# Minibinder design against a twin-arginine translocation pathway signal protein

The target was a twin-arginine translocation pathway signal protein from Bacteroidota.

Target sequence: MDRRELLKMIALLTGGAMIGADVLLTGCSPKKGAKQTLFTKQDQDFLDEVADTILPDTAKSPGAKAAKVGAFMTVIVEDCYEEKDQKVFKEGIIQLDAACKKMHGTDFLKASSPQRLSLLLALDKAAKVHQANKGDLPSHYFTMMKQLAFFGYFTSEIGATKAMRYVAAPGRFEGSVPYKKGDKSWA

Starting binder sequence: SEEALAKNIRKRFNYPLEAKREGKVTKEQQKFFKELLDWFMSLVRKRFSKKNIEKIEKIINEILQ

A model of the two together, with the target as the first chain:
Amino acid sequence: MDRRELLKMIALLTGGAMIGADVLLTGCSPKKGAKQTLFTKQDQDFLDEVADTILPDTAKSPGAKAAKVGAFMTVIVEDCYEEKDQKVFKEGIIQLDAACKKMHGTDFLKASSPQRLSLLLALDKAAKVHQANKGDLPSHYFTMMKQLAFFGYFTSEIGATKAMRYVAAPGRFEGSVPYKKGDKSWA
Amino acid sequence: SEEALAKNIRKRFNYPLEAKREGKVTKEQQKFFKELLDWFMSLVRKRFSKKNIEKIEKIINEILQ
């Protein structure tokens, strides 16, 4: 495939709203004159810490926060998600923090690494139950966050060129929910 | 410029392809990349017309197979 065809595909996959937009420069420069987005910088920072808990630094590779996956998530949700799914994801940021307060008595950003991990493991179990029974309902917000974290990380330079060598199975959040044939641990 | 933008975006989508062309990707890693792409295509199918989906799938399959 030549460079022009790849560029057309990228422009199409980003939702068309970004055709001349600074969002296509997210890896290179800050946005200038960007239109009002669904997400704040605080949302991006929060999502970076969620992604860091899912895909942390290891001795062999930097993790999802180093790949700036939080910002990536917001771009994909804004440009590629339907409005109902955008609402679920955005409300999910609030719901995740509220769940942390309920479980550990602290905000997610102030929680320790073990507290964050135990919360996300509990959310992953709930998400798998929801996904098994959702029918036509939107995905669970944590399923969305996990999917976006894995996609964003393993298509980033860091994830694709360093971390991929050590993936035997993407199973850090493989839950205790009953396994069904064809299920992906990262989804 | 748009040329510089296009070059930087192309780099992101080329990372797995470069590893595959250089023979640095195991069968398990190729399967994992395909799973990620299949998931992304399922997301795109909700947003784009059937005609555009078929075009995108053909291009991506040529890249990642």
């Amino acid at each position: 495939m030549d460079r022009r065809e790849l560029l057309k595909m990228i422009a199409l996959l980003t939702g068309g709203a970004m055709i001349g937009a600074d969002v296509l420069l997210t890896g290179c420069s800050p946005k200038k004159g960007a239109k009002q987005t669904l997400f704040t910088k605080q949302d991006q920072d929060f999502l970076d810490e969620v992604a860091d808990t899912i895909l942390p630094d290891t001795a062999k590779s930097p993790g999802a926060k180093a790949a700036k996956v939080g910002a990536f998530m917001t771009v994909i949700v804004e440009d590629c998600y339907e409005e109902k799914d955008q609402k679920v994801f955005k409300e999910g940021i609030i719901q995740l923090d509220a769940a942390c307060k309920k479980m550990h008595g602290t905000d997610f950003l102030k929680a320790s690494s073990p507290q964050r991990l135990s919360l996300l493991l509990a959310l992953d179990k709930a998400a798998k139950v929801h996904q098994a029974n959702k029918g036509d309902l939107p995905s669970h917000y944590f399923t969305m966050m996990k999917q976006l974290a894995f996609f964003g990380y393993f298509t980033s330079e860091i994830g694709a060129t360093k971390a991929m060598r050590y993936v035997a199975a993407p199973g850090r959040f493989e839950g205790s929910v009953p396994y069904k044939k064809g299920d992906k641990s990262w989804a | 410029s748009e040329e510089a933008l296009a070059k930087n975006i192309r780099k992101r989508f080329n990372y797995p392809l470069e590893a595959k062309r250089e023979g640095k990707v195991t069968k398990e890693q190729q399967k994992f990349f395909k799973e990620l792409l299949d998931w992304f295509m399922s997301l795109v199918r909700k947003r784009f017309s059937k005609k555009n989906i078929e075009k995108i799938e053909k291009i991506i399959n040529e890249i990642l197979q």

All structures and binding outcomes here were computed predictions, not laboratory measurements.

## Around target E157, M164 and W186

The first candidate made the binder replacements Y15I+K46L+I63M. Y15 had rested against target S156 and E157, K46 had grazed target E82, and I63 had made no lasting contact. Predicted binding was weaker than for the starting design, which remained the running best. The candidate could not be placed reliably on the target. Losing the broad tyrosine ring may have mattered, but that replacement was not tested alone.

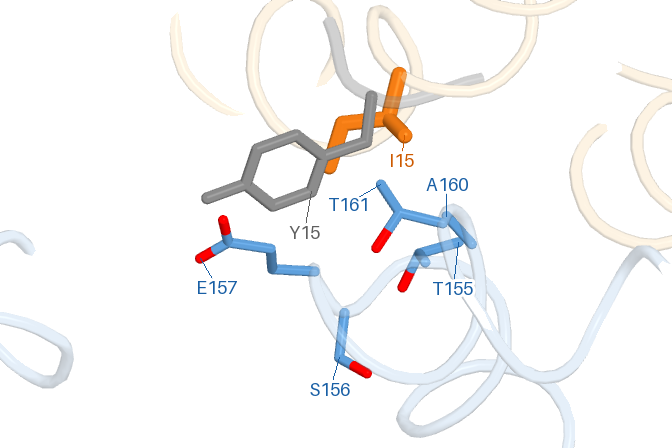
Y15I overlaid on the earlier pose near target S156, E157 and T161, with the old side chain gray, the new one orange and target residues blue. Dashes in these pictures mark polar contacts in a single prediction; a bond that most other predictions lack is treated as absent in the text.

Q29D altered a helix 2 glutamine that lay against target M164 and hydrogen-bonded to its backbone. This candidate was expected to be a weaker binder, and its position was uncertain. Aspartate is shorter and lacks the amide's hydrogen-bond donor, so it probably could not keep that bond.

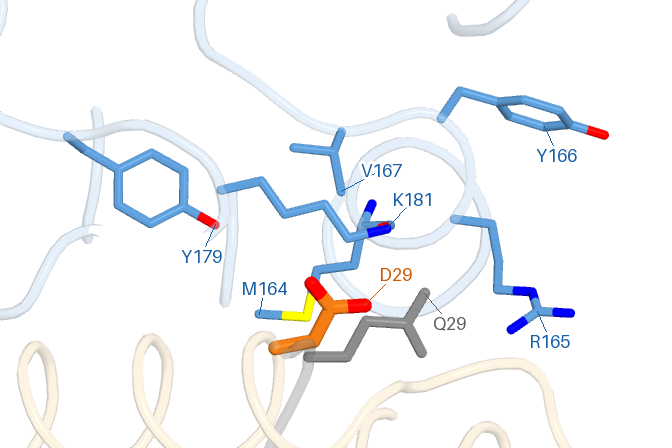
Q29D beside target M164, R165 and V167.

Q29E+E35V+F48E changed the same glutamine, along with E35, which touched target K184, and F48, which had no regular partner. Predicted binding weakened, and no dependable arrangement emerged. Glutamate keeps glutamine's length but also lacks its donor, consistent with a need for the amide, although the other replacements could have contributed.

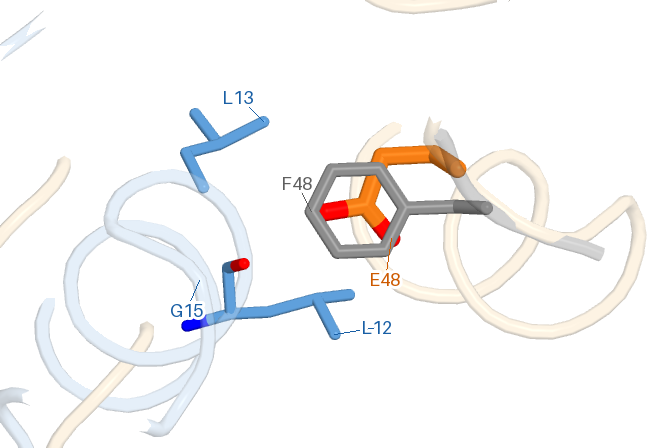
F48E overlaid on the earlier pose near target L12, L13 and G15.

In N14D+Y15H+L36R, the original N14 had no persistent contact, Y15 met target S156 and E157, and L36 sat among target F150, F151 and W186. The result was weaker predicted binding, without a trustworthy placement. Putting a charged arginine into that hydrophobic patch was one plausible cause.

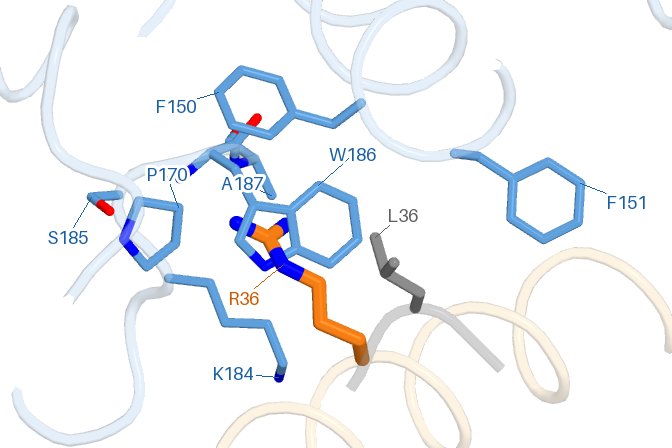
L36R overlaid on the earlier pose among target F150, F151 and W186.

F32K replaced a binder ring nestled against target F154, M164, P170 and W186. The lysine version was expected to bind more weakly, and its contacts could not be assigned. A flexible, charged chain was probably a poor substitute in such nonpolar surroundings.

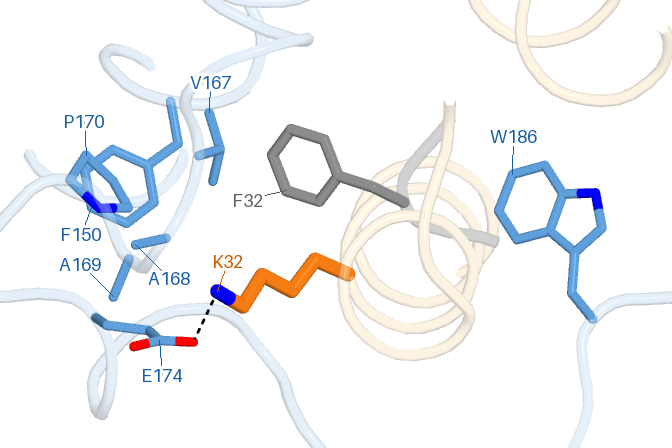
F32K near target F150, P170 and W186.

## Helix 1 and the C-terminal half of helix 2

I9W enlarged a helix 1 residue that touched target I10. Predicted binding was essentially unchanged, so the starting design stayed the running best. The binder shifted, and the tryptophan reached target F72 and I76 as well as I10. The contacts did not explain why this wider reach brought no benefit.

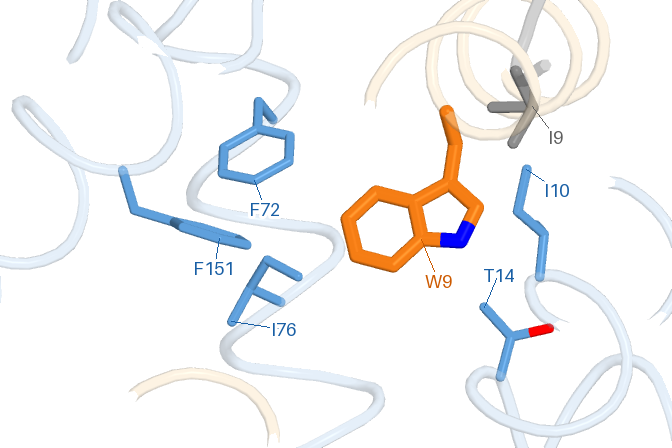
I9W near target I10, F72 and I76, with the old binder overlaid on the new pose.

Y15F+F40L removed the hydroxyl from the tyrosine beside target S156 and E157, and the ring that met target L13 and F151. Binding was predicted to be weaker, with no well-defined complex. Both replacements were conservative, suggesting that the hydroxyl, the ring's bulk or both were useful.

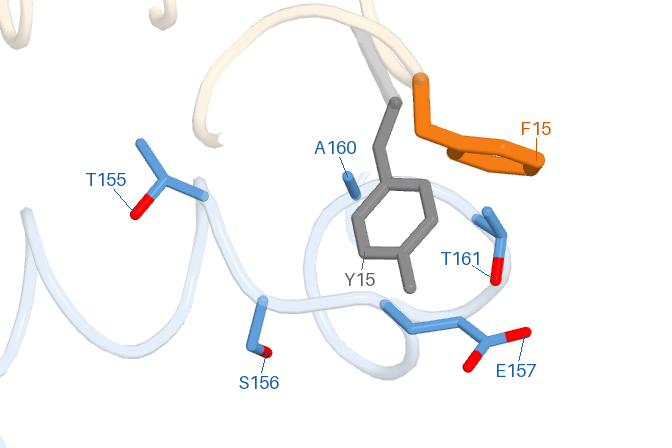
Y15F overlaid on the earlier pose beside target T155, S156 and E157.

F32Y+L43E added a hydroxyl to the ring facing target F154, M164, P170 and W186, and put an acid in place of the leucine against target C80 and Y81. This candidate was expected to be a weaker binder and could not be positioned with confidence. Either replacement may have forced a polar group to shed water without finding a partner.

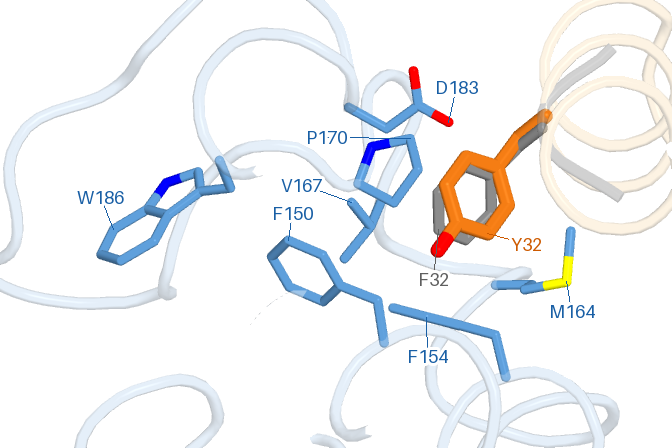
F32Y among target F154, M164, P170 and W186.

R47G+I56L removed an arginine side chain lying along target C80, Y81 and E82, and changed a helix 3 residue with no stable target contact. Predicted binding fell, and the new interface was unresolved. Glycine may have cost the arginine's packing, though I56L could also have disturbed the binder's fold.

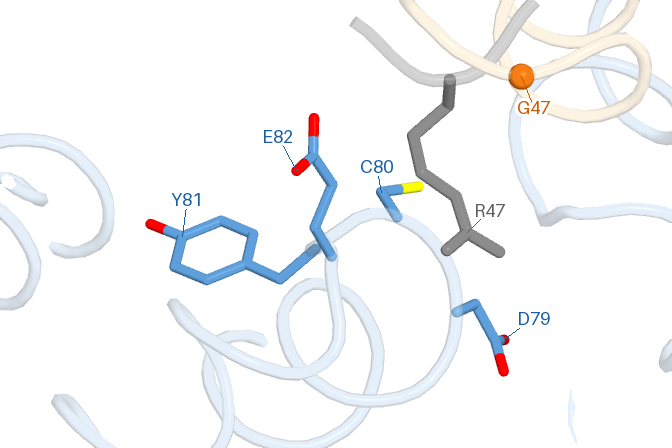
R47G overlaid on the earlier pose beside target C80, Y81 and E82.

Next came W39L+L43Y. Binder W39 had hydrogen-bonded to target Q147 and pressed against Q147, L148, F151 and W186, while binder L43 had met target C80 and Y81. The pair gave weaker predicted binding and no reliable geometry. Leucine offers neither tryptophan's flat surface nor its hydrogen bond, and tyrosine may have been too bulky at position 43.

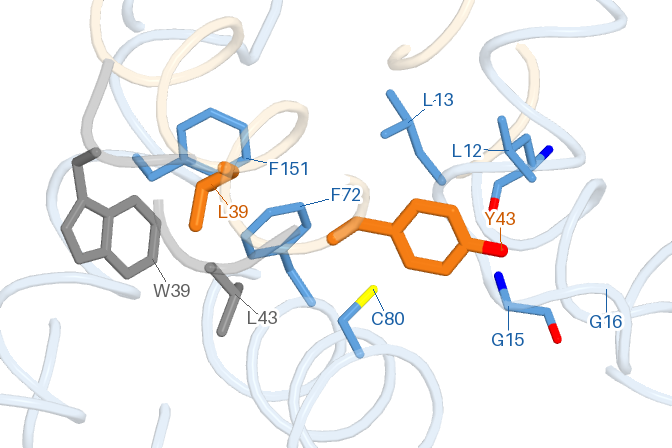
W39L+L43Y overlaid on the earlier pose near target L13, F72, C80 and F151.

## Helix 2 and the loop leading into it

K24L+V25Y+L36M changed two loop residues without consistent target contacts, plus the leucine against target F150, F151 and W186. Predicted binding was far stronger than for the start, and this candidate became the running best.

The binder shifted. L24 met target R165, while Y25 leaned on target M164 and hydrogen-bonded to the backbone of target A160. M36 touched target F151. Elsewhere, binder Q29 gained a hydrogen bond to the backbone of target V167, K46 settled against target E82, and E35 left target K184. Recruiting the loop into the interface probably helped, but the gain belonged to the replacements as a group.

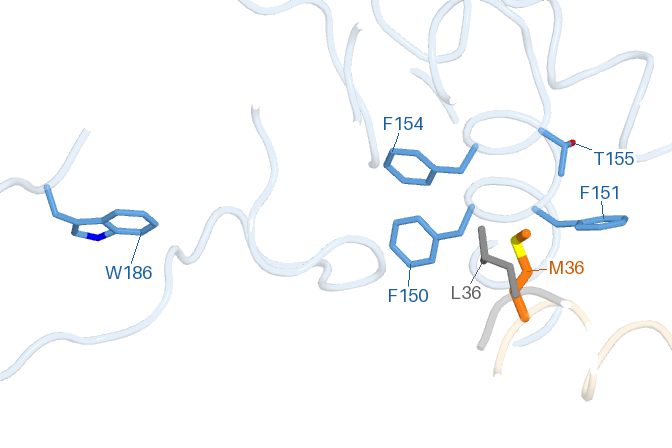
L36M among target F150, F151, F154 and W186.

On that design, K46G+E57Q removed the lysine resting on target E82 and neutralized a helix 3 glutamate with no regular target partner. The candidate was expected to be a much stronger binder and took over as the running best. Neither new residue held a target contact, but the binder moved again. M36 reached target F154 and V44 reached target C80, while F32 lost target G171 and W39 lost target L148. The benefit may have come indirectly from this reseating, but the contacts did not reveal which replacement caused it.

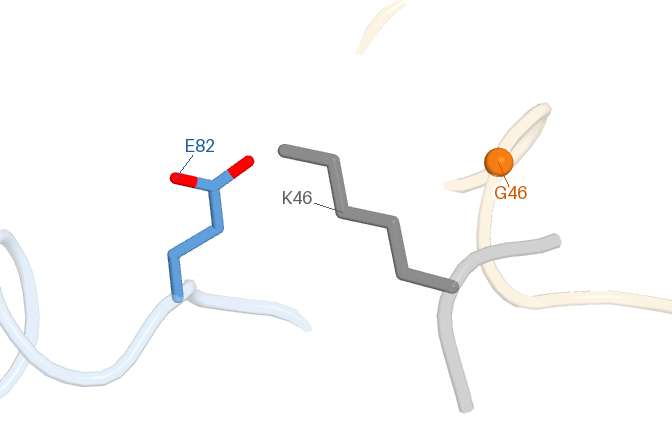
K46G beside target E82.

L24G+R47N replaced a leucine that by then only brushed target T161 and R165, and the arginine against target C80. Predicted binding dropped sharply, with no credible placement, and the pair was not kept. As in the R47G candidate, shortening residue 47 may have cost packing, and glycine at 24 may also have loosened the loop.

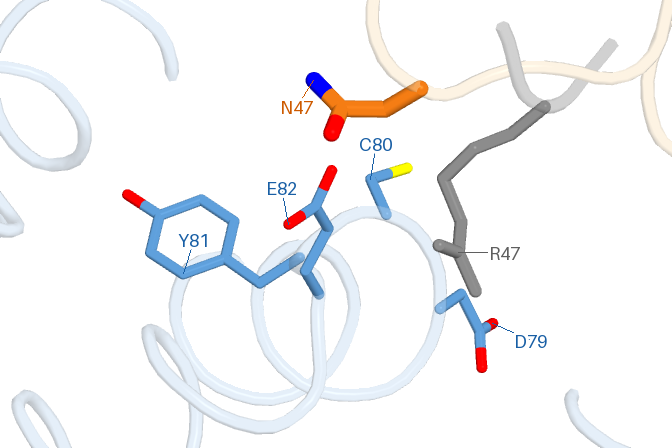
R47N overlaid on the earlier pose near target D79, C80 and E82.

## Beside target D79 and Q147

L5K put a positive charge on a helix 1 position that touched target D79. Predicted binding was stronger, making this the running best. The lysine kept the contact and added a salt bridge to D79, likely a better match for an acid than leucine had been. Binder R12, Y15 and P16 also gained contacts with target S156, T161 and T155, respectively, while binder F33 and M36 lost target F154.

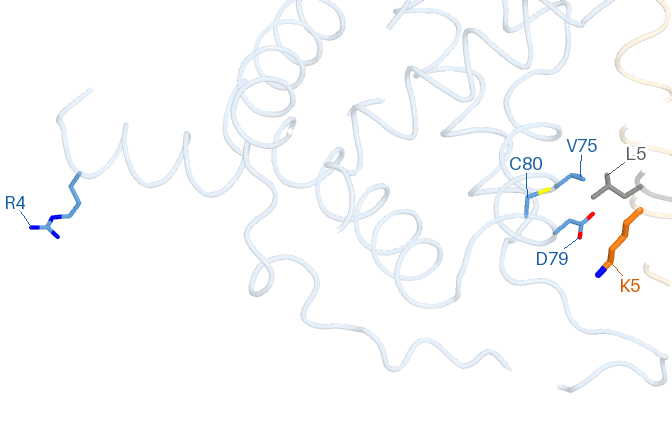
L5K near target V75, D79 and C80.

W39F trimmed the binder tryptophan that lay against target Q147, F151 and W186. This candidate was expected to be a far weaker binder, so the tryptophan stayed. In a shifted pose, F39 still touched target Q147 but traded F151 and W186 for F173 and G175. Binder F33 and M36 regained target F154, whereas Y15 and L24 lost target T161 and F32 lost target G171. The larger ring seemed to hold helix 2 against the target's aromatic patch, which also fitted the W39L+L43Y result.

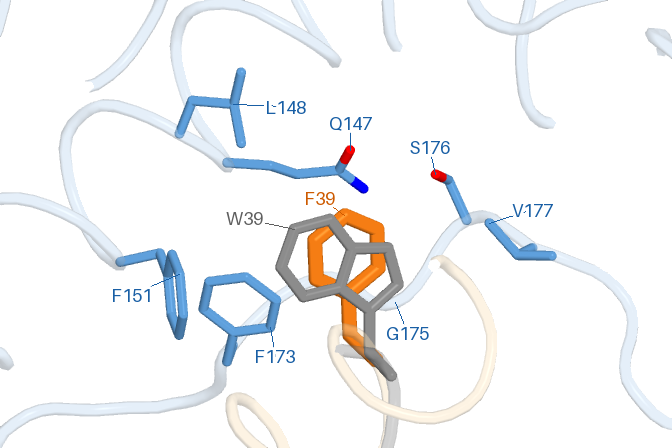
W39F near target Q147, F151, F173 and G175.

## The whole interface

The best design overall carried L5K+K24L+V25Y+L36M+K46G+E57Q, and its predicted binding was far stronger than that of the start.

Final binder sequence: SEEAKAKNIRKRFNYPLEAKREGLYTKEQQKFFKEMLDWFMSLVRGRFSKKNIEKIQKIINEILQ

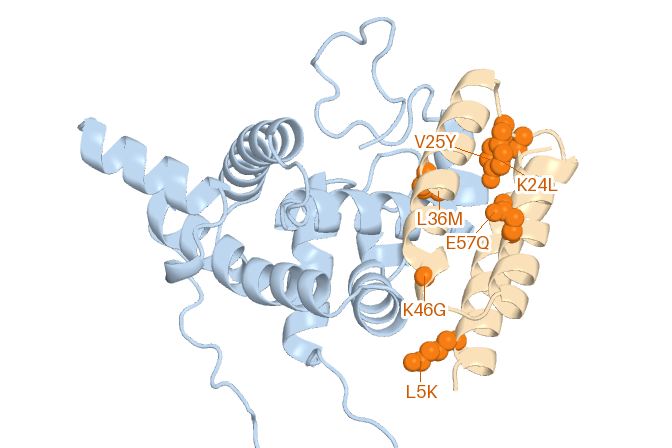
The final complex, with the target pale blue, the binder pale orange and side chains that differ from the start as orange spheres.

The predictions favored a hydrophobic face on helix 2, with F32, M36, W39 and F40 covering the patch formed by target F151, F154 and W186. Single replacements gave the clearest support to tryptophan at 39, phenylalanine at 32, glutamine at 29 for hydrogen bonds to the target backbone, and lysine at 5 opposite target D79.

Evidence from combined replacements was less direct. It favored leucine and tyrosine at loop positions 24 and 25 near target A160, M164 and R165, tyrosine at 15, and leucine at 43 and arginine at 47 against target C80. Binder G46 and Q57 were favored together despite making no lasting target contact.

The predictions argued against a smaller side chain at 39, an acid at 29 and lysine at 32. More tentatively, they disfavored charges at 36 or 43 and a short residue at 47.